# Side-chain choices in a minibinder for a GNAT acetyltransferase

Our target was a GNAT family N-acetyltransferase from Alphaproteobacteria: MTVTISKTSDIDACHKLRMVVFVEEQKVPVEEEIDDLDDISTHLLAKGVDGAALGTARIYEVGEIGKIGRVCVVKSQRGTGLGARLIEACLAELRQRPHLKQAKLGAQNHAIGFYERFGFRVIGEEYLDGGIPHHDMVLDL

Our starting design was a 65-residue minibinder: RRRRKYYFYAFPYIDERGRERRLYILLIFVEDENGRFVPPLIMIWTETEGGVVDLYREVFRRRSR

The two are predicted to dock like this:
């Protein structure tokens, strides 16, 4: 199955994916899942050959740091490498922005090993986001 | 900056092939200038093995006059 990842203006498709994964599955409160950062973010969308939405991520900037967040993949596509392709696409986009020095994300604890494979390293202490334990991680761009 | 309210629902249903699916509904209400919330956007979708599939969509700013 061919999956294409690209930047999108279709925020509704991104929100549908995030509602299923973060709100329904992970029990994040809906009012915490959608925030004002969506308006300043670049959104990426993974789509199958029939146009069905399969995964998403967003990136935004804070000074010289490119933040990656809201990374999710539909259940049927987990374990296929799609999550890794989304992160690679986020990093490719951030690297095209020469003023950015680092990428940064908050990883759920179980995902730390996944992000380390890209060169991210843990910084700081554990914290809760949407009631779920996280660690910040950074990568030099 | 206008306030927004979000309501998200998931309901089980059986599709035409007898498979259990989830019907998802997201309602997005935007506060108008008088402090009232109007129903601007209704999204209804399901998830299949092939991804998210839209069943219905209505955009807030395109309501008929």
């Amino acid at each position: 199955m061919t999956v294409t990842i690209s930047k999108t203006s279709d925020i509704d498709a991104c929100h549908k994916l995030r509602m299923v994964v973060f709100v329904e599955e992970q029990k994040v409160p809906v009012e915490e899942e959608i925030d004002d950062l969506d308006d300043i973010s670049t959104h990426l969308l993974a789509k199958g050959v029939d146009g069905a939405a399969l995964g998403t991520a967003r990136i935004y900037e804070v000074g010289e740091i490119g933040k990656i967040g809201r990374v999710c993949v539909v259940k049927s596509q987990r374990g296929t490498g799609l999550g890794a392709r989304l992160i690679e696409a986020c990093l490719a986009e951030l690297r095209q922005r020469p003023h950015l020095k680092q990428a940064k994300l908050g990883a759920q604890n179980h995902a730390i090993g996944f992000y380390e494979r890209f060169g991210f390293r843990v910084i700081g202490e554990e914290y809760l986001d949407g009631g779920i334990p996280h660690h910040d991680m950074v990568l030099d761009l | 900056r206008r306030r927004r309210k979000y309501y998200f629902y998931a309901f089980p249903y059986i599709d035409e092939r007898g498979r259990e699916r989830r019907l998802y509904i997201l309602l997005i209400f935007v506060e108008d200038e008088n402090g009232r919330f109007v129903p601007p956007l209704i999204m209804i979708w399901t998830e299949t093995e092939g991804g998210v599939v839209d069943l219905y969509r209505e955009v807030f700013r395109r309501r008929s006059r």

The site centred on a helical stretch of the target bearing Asp12, Lys16, Met19, Val20, Val23 and Glu24. The binder laid its strands across these residues and also reached the target's Ala53 and Val74, in loops. Nothing here was measured experimentally; structures and binding effects alike were computational predictions. Each trial made one mutation in the best design so far, which we will call the parent.

## Leu41Arg

We begin on the binder's third strand, where Leu41 only grazed the target's Asp12. With arginine there, binding was expected to increase, and this variant became the parent. Arg41 formed a salt bridge with target Asp12 and a hydrogen bond to His15, suggesting that a polar side chain suited this spot.

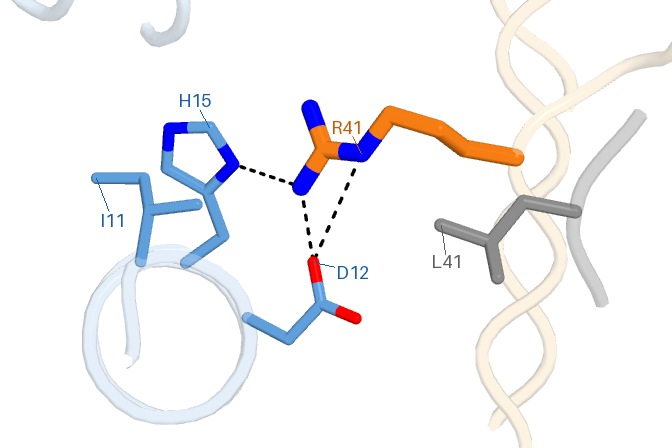
Leu41Arg is shown with the old side chain in gray, the new one in orange, and target Ile11, Asp12 and His15 in blue. These views use one predicted model apiece and draw its polar contacts as dashes; the description keeps to bonds found in a majority of the models.

## Trp45Leu

Further along that strand, Trp45 rested against the target's Lys16, Met19 and Val20. Carrying leucine instead, the modelled complex appeared far less stable than the parent. The binder could no longer be placed reliably, perhaps because leucine was too small to cover this patch.

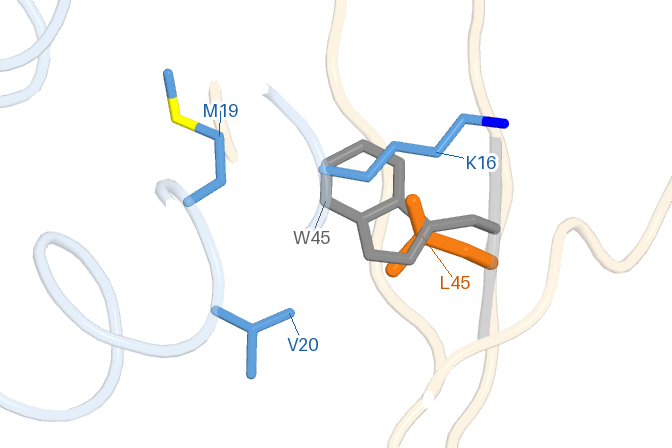
Trp45Leu is shown with target Lys16, Met19 and Val20.

## Glu47Tyr

The binder's Glu47 brushed the target's Val20, Val74 and Lys75. Following its mutation to tyrosine, predicted binding was essentially unchanged, so the parent stayed. Tyr47 lay against both valines and hydrogen-bonded to the Lys75 backbone, but binder Val53 lost contact with target Ala52, possibly offsetting the gain.

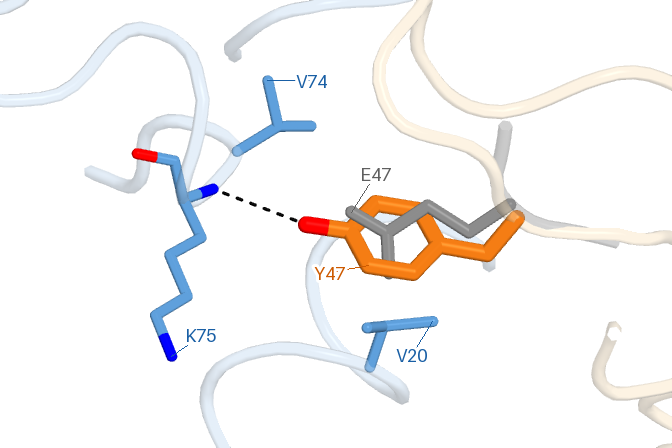
Glu47Tyr is shown with target Val20, Val74 and Lys75.

## Phe8Ile

On the binder's first strand, Phe8 nestled among the target's Met19, Val23 and Glu24. The model suggested that isoleucine left affinity far lower than before. No trustworthy bound arrangement emerged; a short, branched side chain probably could not stand in for the broad ring.

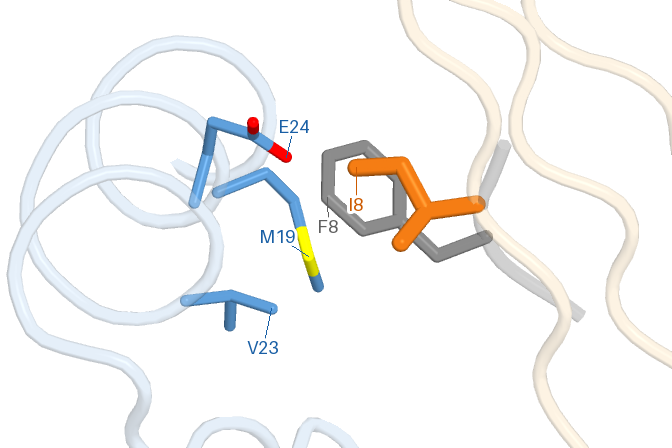
Phe8Ile is shown with target Met19, Val23 and Glu24.

## Leu26Ile

On the binder's second strand, Leu26 leaned on the target's Met19. Once isoleucine took its place, binding was expected to decrease relative to the parent. Ile26 still touched Met19, so the contacts alone did not explain the drop.

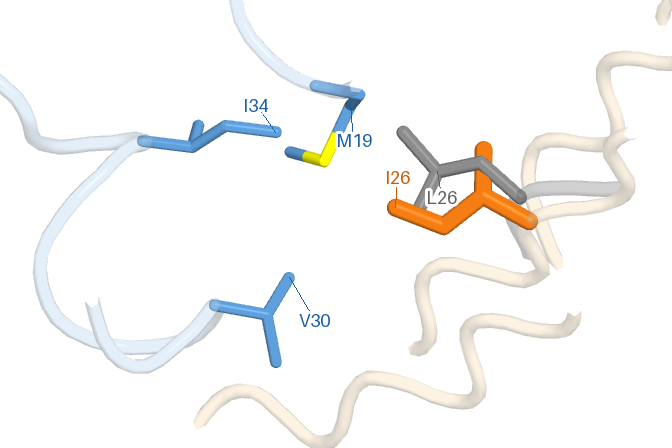
Leu26Ile is shown with target Met19, Val30 and Ile34.

## Met43Asn

Back on the binder's third strand, Met43 lay along the target's Asp12 and Lys16. With asparagine there, the computed complex appeared less stable. Asn43 kept both contacts and added a hydrogen bond to Asp12, while binder Arg4, Tyr6 and Val53 lost contacts elsewhere. The new bond may not have compensated for those losses or for methionine's nonpolar surface.

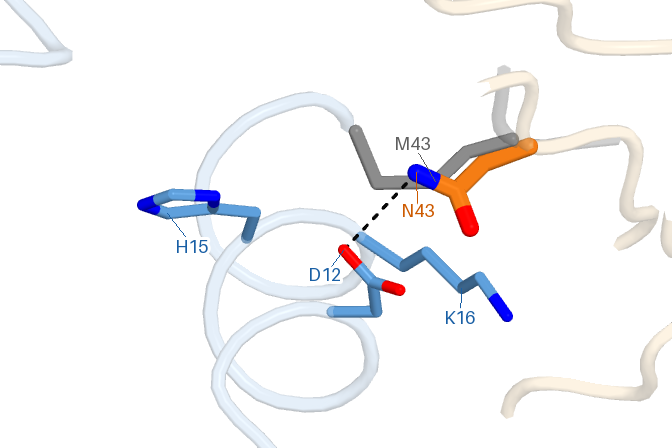
Met43Asn is shown with target Asp12, His15 and Lys16.

## Leu26Val

The next trial put valine in place of binder Leu26, the neighbour of target Met19. Following this mutation, the complex showed impaired binding in the prediction. Valine, like isoleucine, preserved the Met19 contact. Both branch right beside the backbone, so leucine's shape may simply have fitted better.

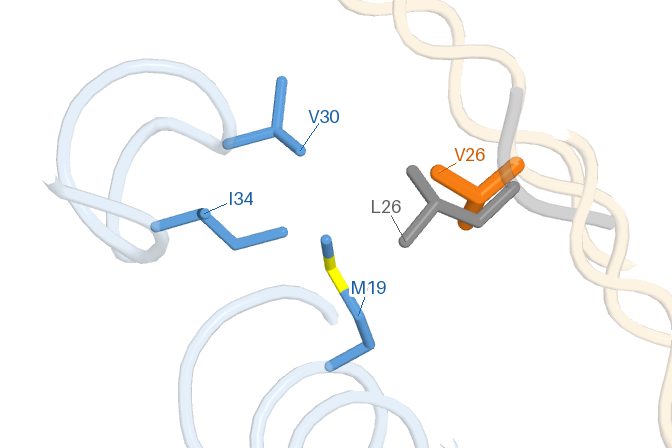
Leu26Val is shown with target Met19, Val30 and Ile34.

## Arg4Tyr

Arg4, on the binder's first strand, made salt bridges with the target's Asp36 and Asp39. The model suggested that tyrosine left affinity about where it was, and the parent was retained. Tyr4 only skimmed Asp36, while binder Phe8 gained contact with target Val30. Those salt bridges apparently contributed little.

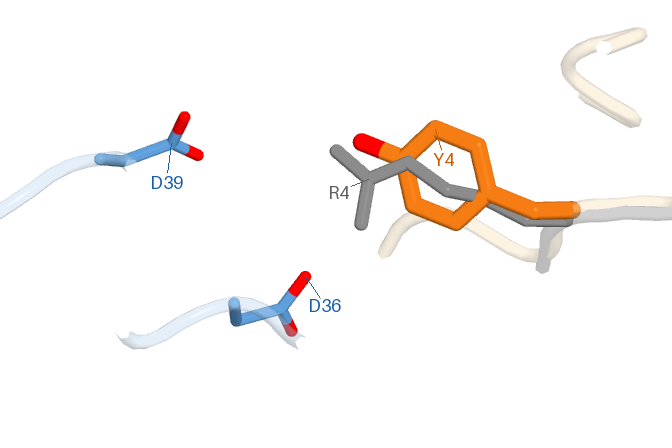
Arg4Tyr is shown with target Asp36 and Asp39.

## Phe8Met

Here methionine replaced binder Phe8, the ring against target Met19, Val23 and Glu24. For this variant, binding was expected to decrease. Met8 reached the same residues, but hydrogen bonds from binder Tyr24 to target Glu24 and from binder Arg41 to target His15 disappeared. A flexible chain may have steadied the interface less well than a rigid ring.

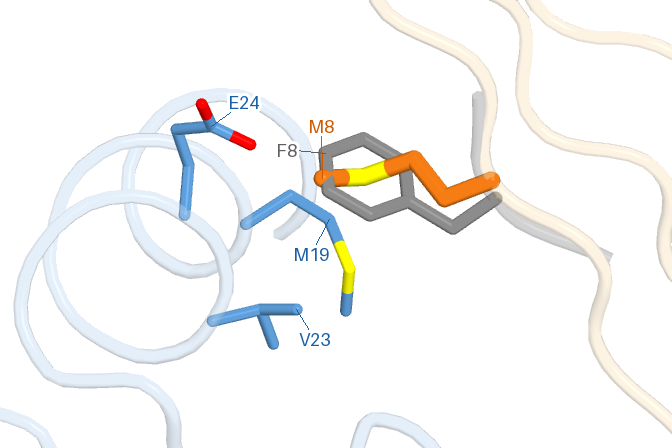
Phe8Met is shown with target Met19, Val23 and Glu24.

## Tyr24Ile

Tyr24, on the binder's second strand, pressed against the target's Val20 and Glu24 and hydrogen-bonded to the latter. Carrying isoleucine, the predicted complex appeared much less stable than the parent. Its geometry became uncertain, plausibly because both the ring and its hydroxyl were gone, though this trial could not separate their roles.

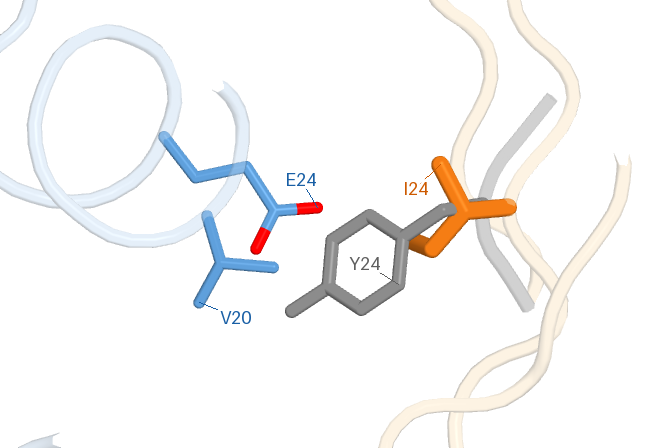
Tyr24Ile is shown with target Val20 and Glu24.

## Arg41His

The binder's Arg41 held a salt bridge to target Asp12 and a hydrogen bond to His15. Following its mutation to histidine, the complex showed improved predicted binding, giving us a new parent. His41 both sat against Asp12 and hydrogen-bonded to it, while binder Arg4 lost its bridge to target Asp36. A snug polar contact seemed to matter more here than a full positive charge.

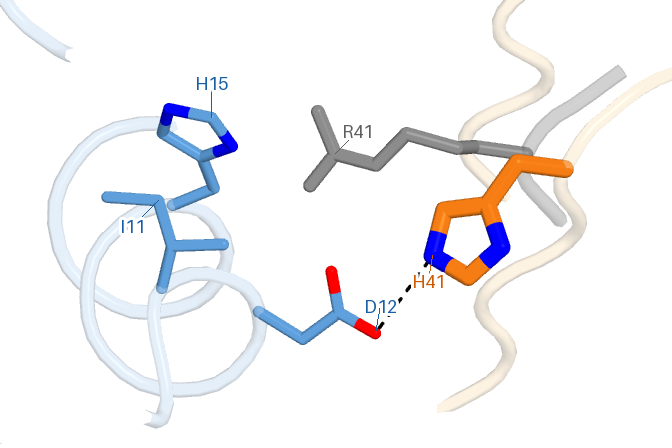
Arg41His is shown with target Ile11, Asp12 and His15.

## Met43Glu

Glutamate then replaced binder Met43, which touched the target's Asp12 and Lys16. The model suggested that this left affinity far lower, and it offered no dependable placement of the binder. Repulsion from Asp12 was a likely cause and, together with the asparagine result, this pointed to a preference for a nonpolar side chain.

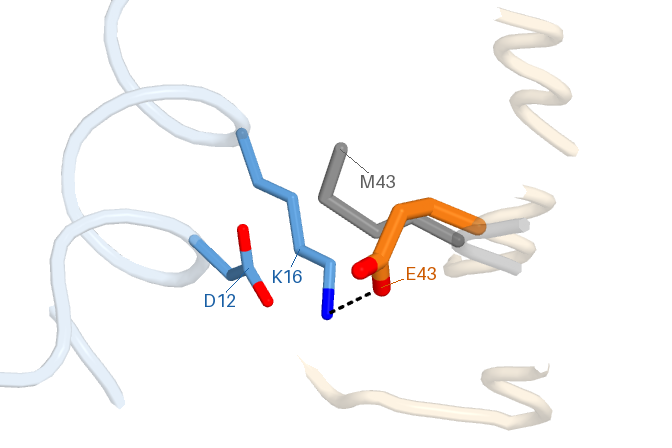
Met43Glu is shown with target Asp12 and Lys16.

## Gly51Ile

Gly51, in a binder loop, made only glancing contact with the target's Ala52, Ala53 and Leu54. Once it became isoleucine, binding was expected to fall sharply. Ile51 found no consistent partner, and binder Val52 lost both its contact with target Leu17 and its backbone hydrogen bond to Ala53. Glycine probably allowed a loop shape that supported this pairing, and salt bridges gained elsewhere did not make up the difference.

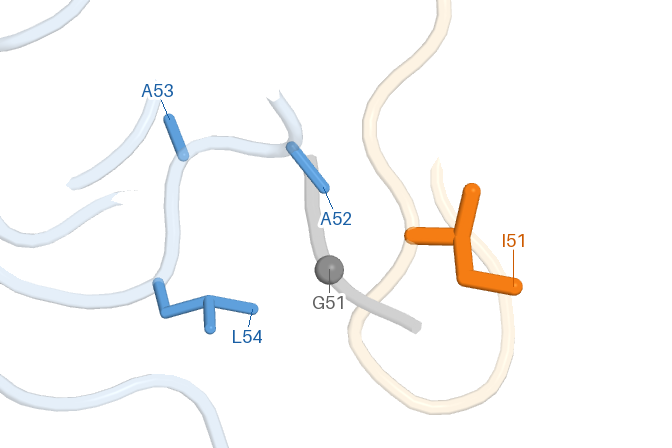
Gly51Ile is shown with target Ala52, Ala53 and Leu54.

## Phe8Thr

This trial exchanged binder Phe8, beside target Met19, Val23 and Glu24, for threonine. With that mutation, the modelled complex appeared less stable. Thr8 touched target Val30 instead, and binder Tyr24 lost its hydrogen bond to Glu24. Again the ring seemed important, although the contacts did not reveal why isoleucine had been more damaging.

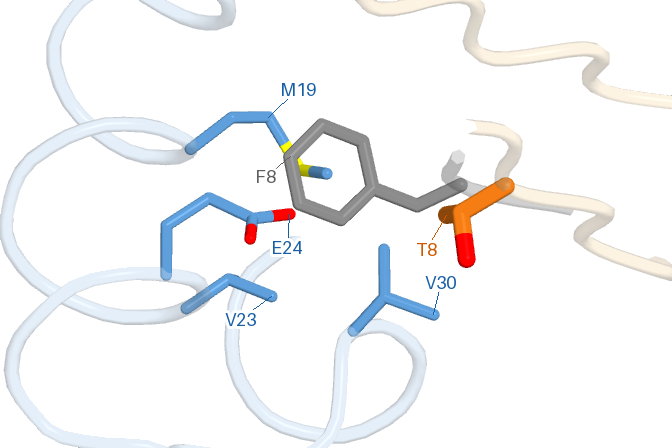
Phe8Thr is shown with target Met19, Val23, Glu24 and Val30.

## Trp45Tyr

The binder's Trp45 spanned the target's Lys16, Met19 and Val20. After its mutation to tyrosine, predicted binding was impaired. Tyr45 kept Lys16 and Val20 and hydrogen-bonded to the Lys16 backbone, but lost Met19. Recall the larger loss with leucine: a smaller aromatic ring apparently did part of tryptophan's job.

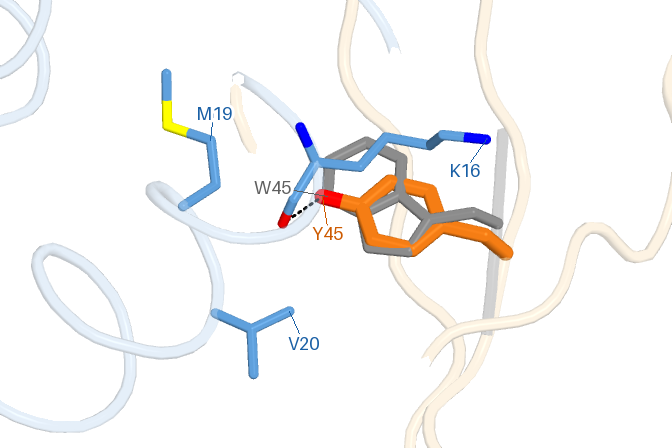
Trp45Tyr is shown with target Lys16, Met19 and Val20.

## Glu47Ile

Glu47, on the binder's third strand, still sat at the fringe of target Val20, Val74 and Lys75. The model suggested that isoleucine left affinity higher than before, and the mutation was kept. Ile47 settled onto both valines, while binder Val52 traded contact with target Lys16 for Ala53. Tyrosine had reached those valines without benefit in an earlier parent, so a compact hydrophobic shape was probably the advantage.

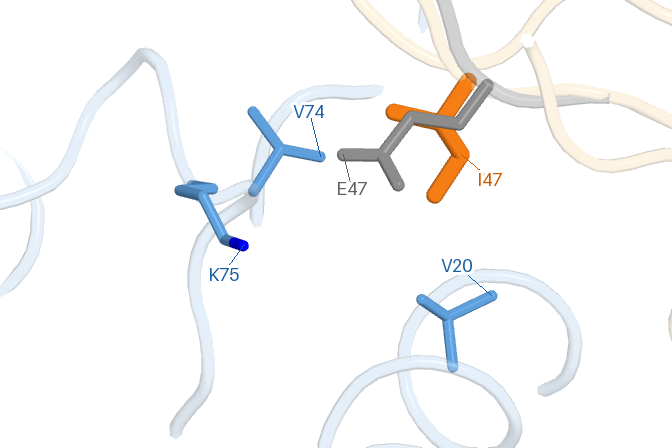
Glu47Ile is shown with target Val20, Val74 and Lys75.

## Leu41His+Glu47Ile

The best design overall carried Leu41His+Glu47Ile. It ranked far above the starting design in predicted binding, and its interface was modelled with confidence.

Its sequence was: RRRRKYYFYAFPYIDERGRERRLYILLIFVEDENGRFVPPHIMIWTITEGGVVDLYREVFRRRSR

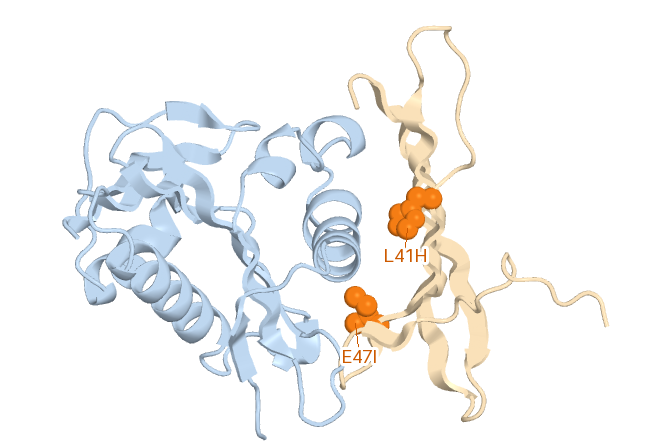
The whole final complex is shown with the target in pale blue, the binder in pale orange, and the Leu41His+Glu47Ile side chains as orange spheres.

So what did this target want from a binder? The predictions favored an aromatic core of binder Phe8, Tyr24 and Trp45 over the helical surface around target Met19 and Val20, supported by the binder's nonpolar Leu26 and Met43. Around that core, they favored a polar partner for target Asp12 at position 41, with histidine the best tried, and a compact hydrophobic residue at position 47 against target Val20 and Val74. They also favored keeping binder Gly51, next to the backbone pairing with target Ala53, whereas the salt bridges of binder Arg4 looked dispensable.

The changes to avoid in the binder, by these predictions, were shrinking the core aromatics, branching near the backbone at position 26, putting a polar or especially an acidic residue at 43, and adding bulk at 51.